Substitutions in an antibody Fv against a ribbon-helix-helix antitoxin

The target is the ribbon-helix-helix domain antitoxin of an Oscillospiraceae toxin-antitoxin system.

Target sequence: MNNPVTTREWIGRRRLRASVDRTLGVKVPKAVFDEAEAYARRKMAFQNEVLGLDRGDEYLKLLIPDVIREMALAARYDGRRATA

Starting Fv, with VH and VL each numbered sequentially: VH: DVQLQESGPSLVKPSQTLSLTCSVTGDSITSKAWSWIRKFPGNRLEYMGYVYNPDRTFYNPSLKSRISITRDTSKNQYYLDLNSVTTEDTATYYCANLKNFYWGQGTLVTVSA VL: DIVLTQSPATLSVTPGNSVSLSCRASQSVFRQLHWYQQKSHESPRLLIKYARKRLSGIPSRFRGRGRGTRFRLSINSVETEDFGMYFCQQIDNELFTFGGGTKLEIK

Predicted complex (target, then binder):
Amino acid sequence: MNNPVTTREWIGRRRLRASVDRTLGVKVPKAVFDEAEAYARRKMAFQNEVLGLDRGDEYLKLLIPDVIREMALAARYDGRRATA
Amino acid sequence: DVQLQESGPSLVKPSQTLSLTCSVTGDSITSKAWSWIRKFPGNRLEYMGYVYNPDRTFYNPSLKSRISITRDTSKNQYYLDLNSVTTEDTATYYCANLKNFYWGQGTLVTVSA
Amino acid sequence: DIVLTQSPATLSVTPGNSVSLSCRASQSVFRQLHWYQQKSHESPRLLIKYARKRLSGIPSRFRGRGRGTRFRLSINSVETEDFGMYFCQQIDNELFTFGGGTKLEIK
Repeated sequence: MNNPVTTREWIGRRRLRASVDRTLGVKVPKAVFDEAEAYARRKMAFQNEVLGLDRGDEYLKLLIPDVIREMALAARYDGRRATA
Repeated sequence: DVQLQESGPSLVKPSQTLSLTCSVTGDSITSKAWSWIRKFPGNRLEYMGYVYNPDRTFYNPSLKSRISITRDTSKNQYYLDLNSVTTEDTATYYCANLKNFYWGQGTLVTVSA
Repeated sequence: DIVLTQSPATLSVTPGNSVSLSCRASQSVFRQLHWYQQKSHESPRLLIKYARKRLSGIPSRFRGRGRGTRFRLSINSVETEDFGMYFCQQIDNELFTFGGGTKLEIK
């Protein structure tokens, strides 16, 4: 798909990213945010479709920081496991 | 109020198909995922799978060759078929809706020669 | 499959005392974890959804905490009606696995 992201989608994603940065107290690299957002949106879509929940941006604002924290923790564990 | 009620045989012979019905009252089954869960002797719970619509089902991989979960929206019922049962399939079977956390009362099915 | 390991398997307690039940996941389930109570001859009853959110009507002595791979259910000042089985369930993926359970019994 070569179509650009809509202006509304771009603004919405920018606000979400800013909220995540504020929650974590750091400026999250774009690649890290994009990976966490993709995971969180798949999780949200599953919950909305399968469990019939009505999750939206407020849920993502809570879930994405948690995904990023877990990504960072996993990276540190991989380094420590190499020293065992 | 939403109620789920399991029905079907309480005794099934090995190698036969275990077939159960869940009758749902107080809600339509057309817009939610509807689950089967079983509890073995010794209090272990196993999630068996769900049906959302004919094109969207999920089955526990440990059961995938033997299990089928289907629905009939005109009767507001959904069904469990478990093929080729053994004594290890003896359990209390529950129908459940995990969105609203409704559970049937459960039905004990014994698999015995 | 995401494996949930509950400990201890059996917990004996005198009414009035407090307990903490453990549920450990084989991989992160974030906060996608529920706690159920099941008494003899009854269907499971949801106590805590999404790790920490107590359902309406559940006494405040029940508290859930944790995220990621380690979760706890605390029961402050256990009452006689609290005895029975307790299960955790993850809802992070479609295979909604349960823990093996903790039996809470009178000491």

Every structure and every effect on binding described here is a computer prediction, not a measurement.

Problem: VL Ser28 in CDR-L1 grazes target Glu70, and VL Ile91 in CDR-L3 grazes target Gln47. What happens with lysine in place of Ser28 and threonine in place of Ile91?

Solution: Predicted binding is reduced relative to the starting design, which stays. The model cannot place the variant reliably, so no new contacts explain the loss or assign it to either substitution.

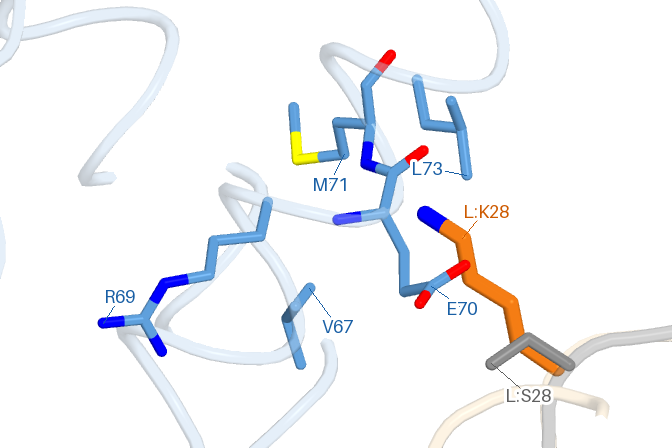
Lysine in place of VL Ser28, overlaid on the earlier pose near target Arg69 and Glu70, with the old side chain gray, the new one orange and target residues blue. Here and below, any dashes link polar atoms that lie close in one sampled model; the discussion ignores those that don't recur across predictions.

Problem: VL Glu94 in CDR-L3 rests against target Phe46. What does valine in its place do?

Solution: It is predicted to be harmless, with no clear gain, and is not kept. Valine also meets Phe46, and a backbone hydrogen bond appears between VH Ala33 and target Val50. The glutamate's charge seems dispensable here.

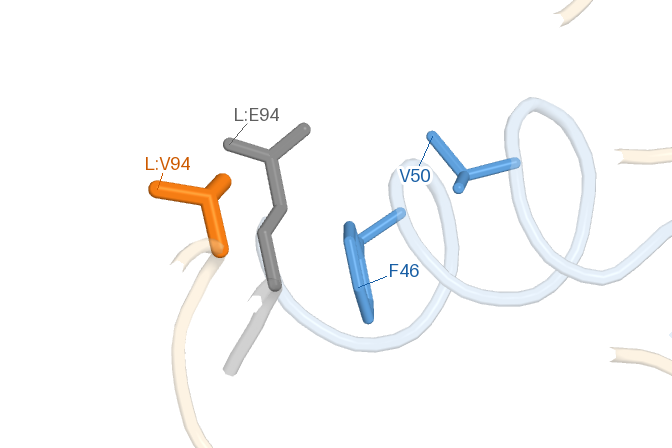
Valine in place of VL Glu94, with target Phe46 and Val50.

Problem: In CDR-H2, VH Tyr52 only brushes target Glu49, and VH Pro54 has no lasting target contact. How does a design fare with isoleucine in place of Tyr52 and arginine in place of Pro54?

Solution: The predicted effect is positive, and this becomes the best design so far. Ile52 settles against Glu49, VL Phe96 reaches target Val50, and Arg54 makes no lasting contact. The compact isoleucine may fit more closely, though arginine could contribute indirectly.

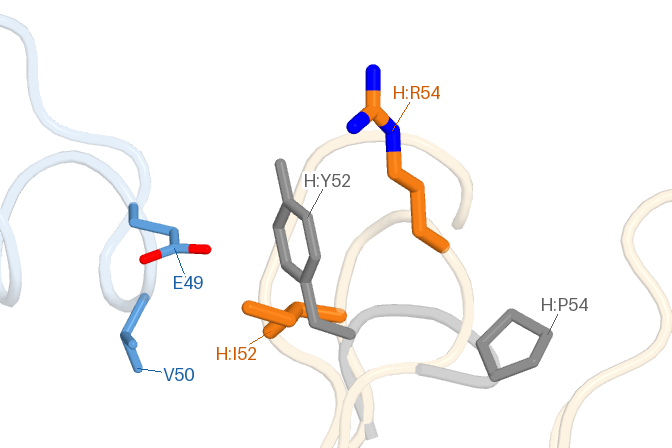
Isoleucine in place of VH Tyr52 and arginine in place of VH Pro54, with target Glu49 and Val50.

Problem: VH Ala33 in CDR-H1 touches target Val50, and VL Tyr50 in CDR-L2 lies against target Arg55. What follows from leucine in place of Ala33 and lysine in place of Tyr50?

Solution: A large predicted loss follows, and both are discarded. No dependable pose emerges. Leucine may crowd a spot that alanine already fills, or lysine may be repelled by Arg55.

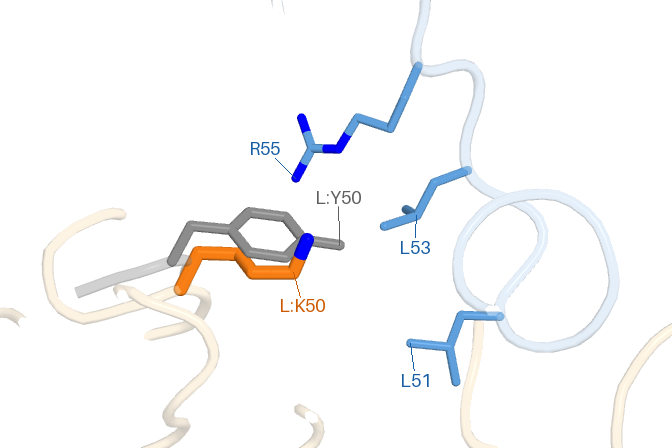
Lysine in place of VL Tyr50, with target Leu51, Leu53 and Arg55.

Problem: VH Arg56 in CDR-H2 forms a salt bridge with target Glu49, and VL Ser28 now sits against target Glu70. What about tyrosine in place of Arg56 and arginine in place of Ser28?

Solution: The pair is predicted to be very harmful and is dropped. The model finds no convincing complex. Tyrosine cannot supply the salt bridge, and a long positive residue at VL 28 may suffer from nearby target Arg69, but neither explanation is tested alone.

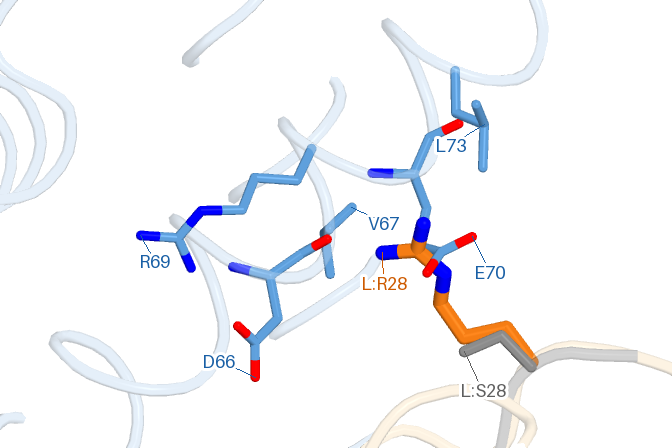
Arginine in place of VL Ser28, overlaid on the earlier pose near target Asp66, Arg69 and Glu70.

Problem: VH Tyr50 in CDR-H2 contacts target Val50, while VL Tyr50 contacts target Arg55. What is the effect of phenylalanine in place of VH Tyr50 and alanine in place of VL Tyr50?

Solution: Predicted binding is reduced, so neither is kept. Phenylalanine preserves the Val50 contact, but alanine loses Arg55, and VL Phe96 leaves Val50. The missing VL ring is the likelier cause, since aromatic faces pair well with arginine's flat, charged end.

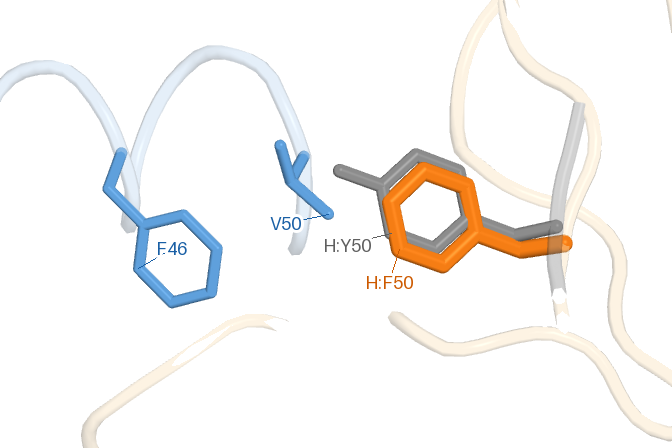
Phenylalanine in place of VH Tyr50, with target Phe46 and Val50.

Problem: VH Lys99 in CDR-H3 touches target Leu51 and Gly52 and hydrogen bonds to the Gly52 backbone. VL Gln32 in CDR-L1 hydrogen bonds to target Gln47 and Tyr59. What comes of histidine in place of Lys99 and valine in place of Gln32?

Solution: The predicted effect is strongly negative, and the design is set aside. Its pose is too uncertain to interpret. Valine's side chain cannot hydrogen bond and histidine lacks lysine's reach, so polar anchors may be lost on both chains.

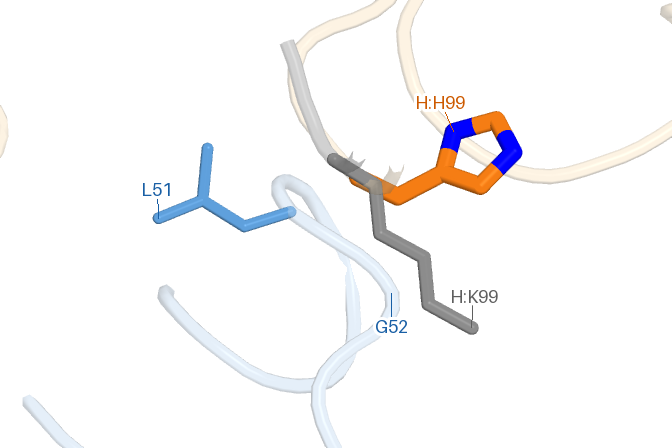
Histidine in place of VH Lys99, with target Leu51 and Gly52.

Problem: VL Asp92 in CDR-L3 holds target Lys43 through a salt bridge and a hydrogen bond from its own backbone. What does tryptophan in place of Asp92 do?

Solution: It is predicted to be helpful and gives the new best design so far. Trp92 keeps the backbone bond and spreads across target Tyr39, Lys43 and Leu63. VL Asn93 gains a hydrogen bond to Lys43, VL Gln32 gains one to target Arg55, and VH Ile52 reaches target Val50. Meanwhile VL Phe30 leaves Tyr39, and VH Leu98 and VL Phe96 loosen from target Leu51. Burying this largely nonpolar patch apparently outweighs the lost salt bridge.

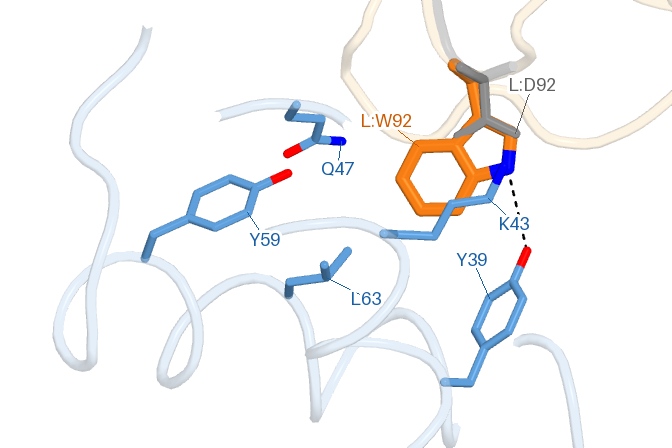
Tryptophan in place of VL Asp92, with target Tyr39, Lys43 and Leu63.

Problem: VL Trp92 covers target Tyr39, Lys43 and Leu63, and VL Glu94 touches target Phe46. How do threonine in place of Trp92 and isoleucine in place of Glu94 compare?

Solution: They bring a large predicted loss and are not adopted. The model settles on no reliable arrangement. Since the similar valine was tolerated at VL 94, suspicion falls mainly on threonine, which is too small to cover the patch.

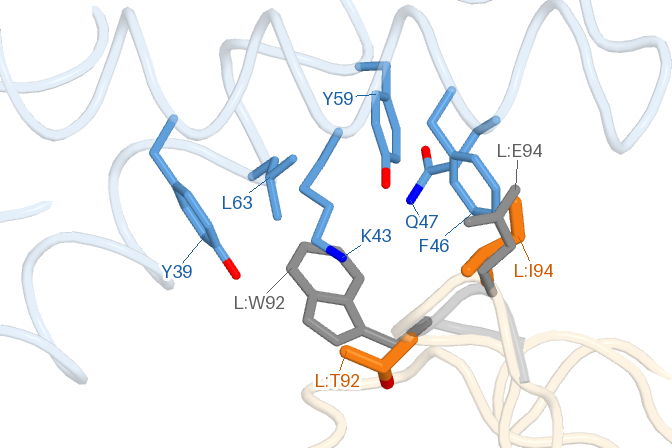
Threonine in place of VL Trp92 and isoleucine in place of VL Glu94, overlaid on the earlier pose near target Tyr39, Lys43, Phe46 and Leu63.

Problem: With VL Tyr50 against target Arg55 and VL Glu94 against target Phe46, what happens with valine in place of Tyr50 and serine in place of Glu94?

Solution: The predicted effect is negative, and the best design so far stands. Both shorter side chains only skim their partners, and VH Ile52 loses target Val50, although VH Leu98 regains target Leu51. Thinner coverage at either site could explain the loss.

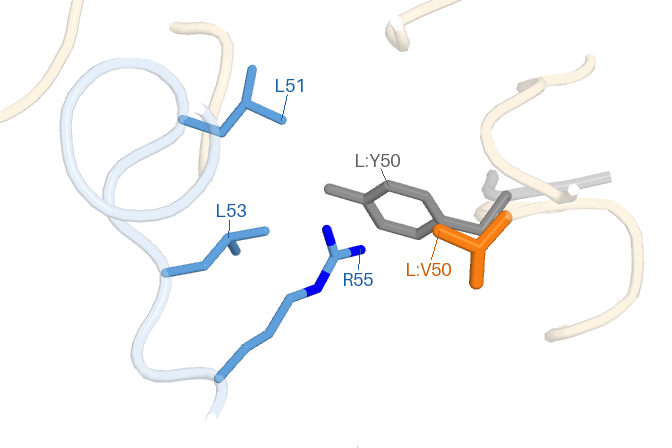
Valine in place of VL Tyr50, with target Leu51, Leu53 and Arg55.

Problem: VH Ile52 contacts target Glu49 and Val50, and VL Tyr50 contacts target Arg55. What results from tryptophan in place of each?

Solution: Predicted binding is greatly reduced, and both are rejected. VH Trp52 keeps Glu49 but loses Val50, while VL Trp50 keeps Arg55 and adds target Leu53. VH Lys99 bonds to the target Gly52 backbone, and VL Arg31 and VL Arg67 lie close to target Arg69. Awkward bulk or charge repulsion may contribute, but the contacts do not fully explain so large a loss.

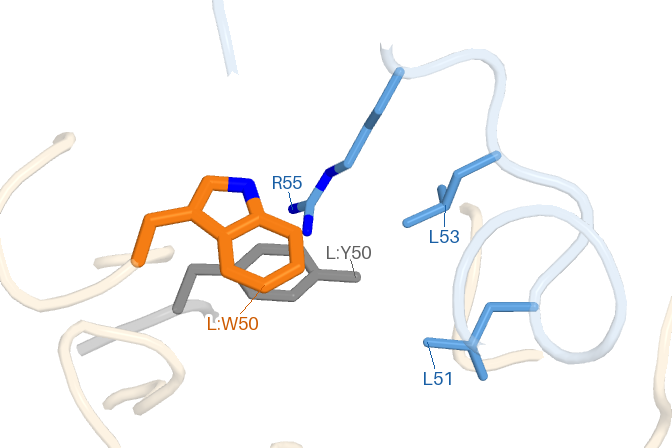
Tryptophan in place of VL Tyr50, with target Leu51, Leu53 and Arg55.

Problem: VL Trp92 spans target Tyr39, Lys43 and Leu63, with VL Glu94 on target Phe46. What about asparagine in place of Trp92 and proline in place of Glu94?

Solution: This design is predicted to be very harmful to binding and is dropped. Pro94 still meets Phe46, but Asn92 retains only the backbone bond to Lys43. VL Phe30 returns to Tyr39, and VL Gln32 switches from target Arg55 to target Gln47. Losing the broad ring probably matters, though proline may also distort the loop.

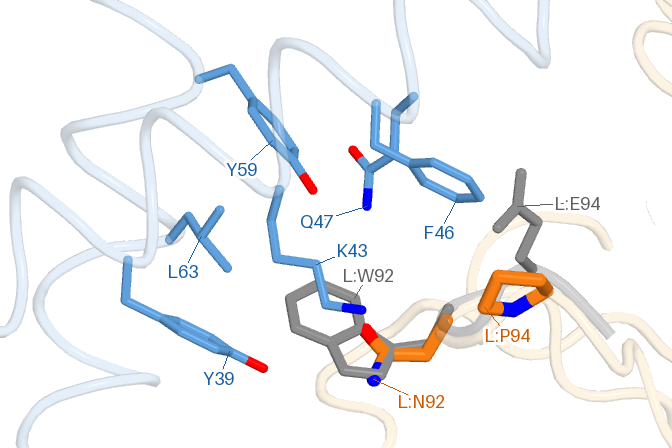
Asparagine in place of VL Trp92 and proline in place of VL Glu94, with target Tyr39, Lys43, Phe46 and Leu63.

Problem: VL Tyr50 rests on target Arg55. What does phenylalanine in its place do?

Solution: Predicted binding is essentially unchanged, and tyrosine stays. Phenylalanine contacts Arg55 and target Leu53, and VL Gln32 gains a hydrogen bond to target Gln47. The tyrosine hydroxyl therefore seems unnecessary.

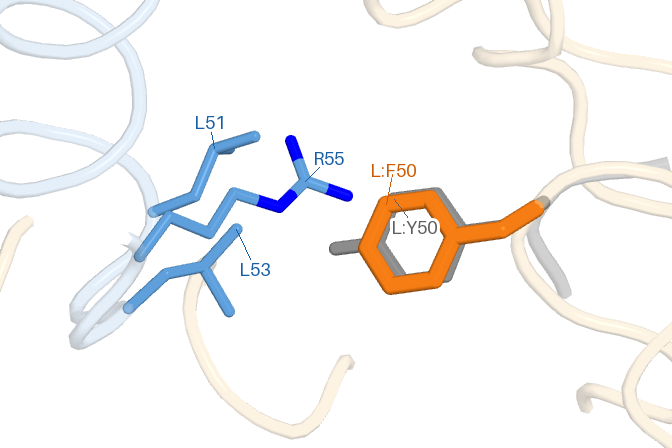
Phenylalanine in place of VL Tyr50, with target Leu51, Leu53 and Arg55.

Problem: VH Phe101 in CDR-H3 has no persistent target contact, while VL Tyr50 meets target Arg55. What follows from glycine in place of Phe101 and leucine in place of Tyr50?

Solution: There is a predicted loss, and neither carries forward. Gly101 also stays clear of the target and leucine only grazes Arg55, though VL Phe96 regains target Leu51. Leucine may be a poor stand-in for a flat ring, or glycine may loosen CDR-H3.

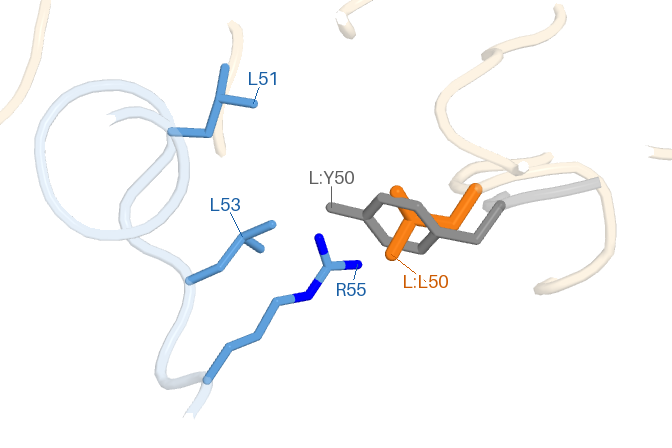
Leucine in place of VL Tyr50, with target Leu51, Leu53 and Arg55.

Problem: VH Leu98 in CDR-H3 brushes target Leu51, and VL Gln32 hydrogen bonds to target Arg55. What is the effect of asparagine in place of Leu98 and glutamate in place of Gln32?

Solution: Predicted binding is improved, and both are kept. Asn98 hydrogen bonds to the target Val50 backbone and rests on Leu51, which VL Phe96 also regains. Glu32 forms a salt bridge with Arg55 and a hydrogen bond with target Tyr59. Each plausibly supplies a better matched polar partner, but their shares cannot be separated.

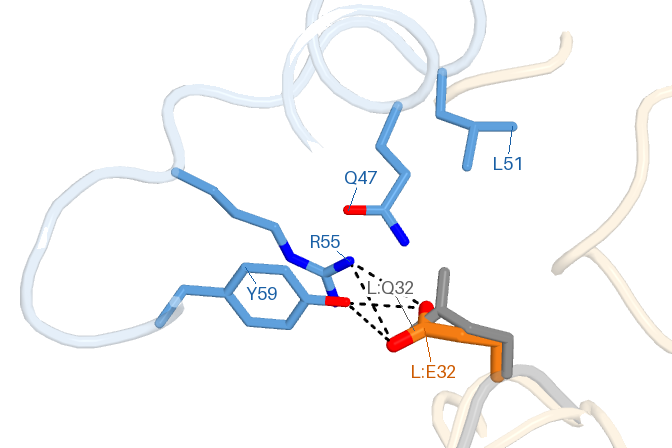
Glutamate in place of VL Gln32, with target Gln47, Leu51, Arg55 and Tyr59.

This last design is the best overall, with a confidently modelled interface and predicted binding far better than at the start. It carries VH Ile52, Arg54 and Asn98, and VL Glu32 and Trp92.

Final sequences: VH: DVQLQESGPSLVKPSQTLSLTCSVTGDSITSKAWSWIRKFPGNRLEYMGYVINRDRTFYNPSLKSRISITRDTSKNQYYLDLNSVTTEDTATYYCANNKNFYWGQGTLVTVSA VL: DIVLTQSPATLSVTPGNSVSLSCRASQSVFRELHWYQQKSHESPRLLIKYARKRLSGIPSRFRGRGRGTRFRLSINSVETEDFGMYFCQQIWNELFTFGGGTKLEIK

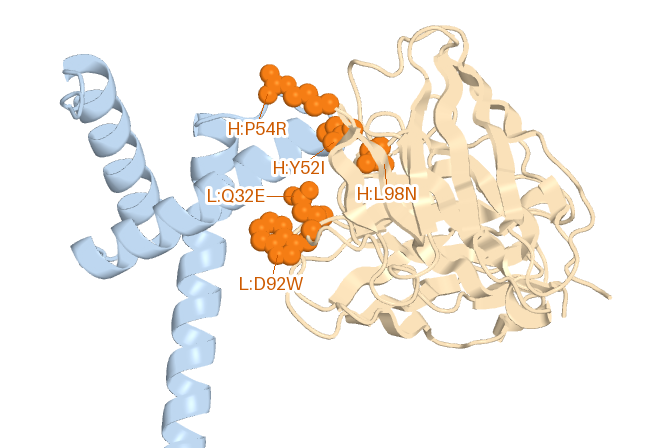
The final complex, with the target pale blue, the binder pale orange and side chains that differ from the start as orange spheres.

The predictions favor broad aromatic cover for the target's helical face: tryptophan at VL 92 over Tyr39, Lys43 and Leu63, alongside VL Phe30, unvaried here, over Leu63, Asp66, Val67 and Glu70. Around target Phe46, Val50 and Leu51, they favor close packing from VH Ala33, VH Ile52 and VL Phe96, with asparagine at VH 98 bonding to the target backbone. VL 94 accepts glutamate or valine. Near target Leu53 and Arg55, they favor tyrosine or phenylalanine at VL 50 and glutamate at VL 32. Arginines at VH 56 and framework position VL 67 pair with target Glu49 and Asp66, respectively.

What to avoid is less certain, because every predicted loss involves paired substitutions. The predictions argue against small polar residues at VL 92, nonaromatic residues or tryptophan at VL 50, long positive residues at VL 28, extra bulk at VH 33 or VH 52, and giving up the polar contacts of VL 32, VH 56 or VH 99.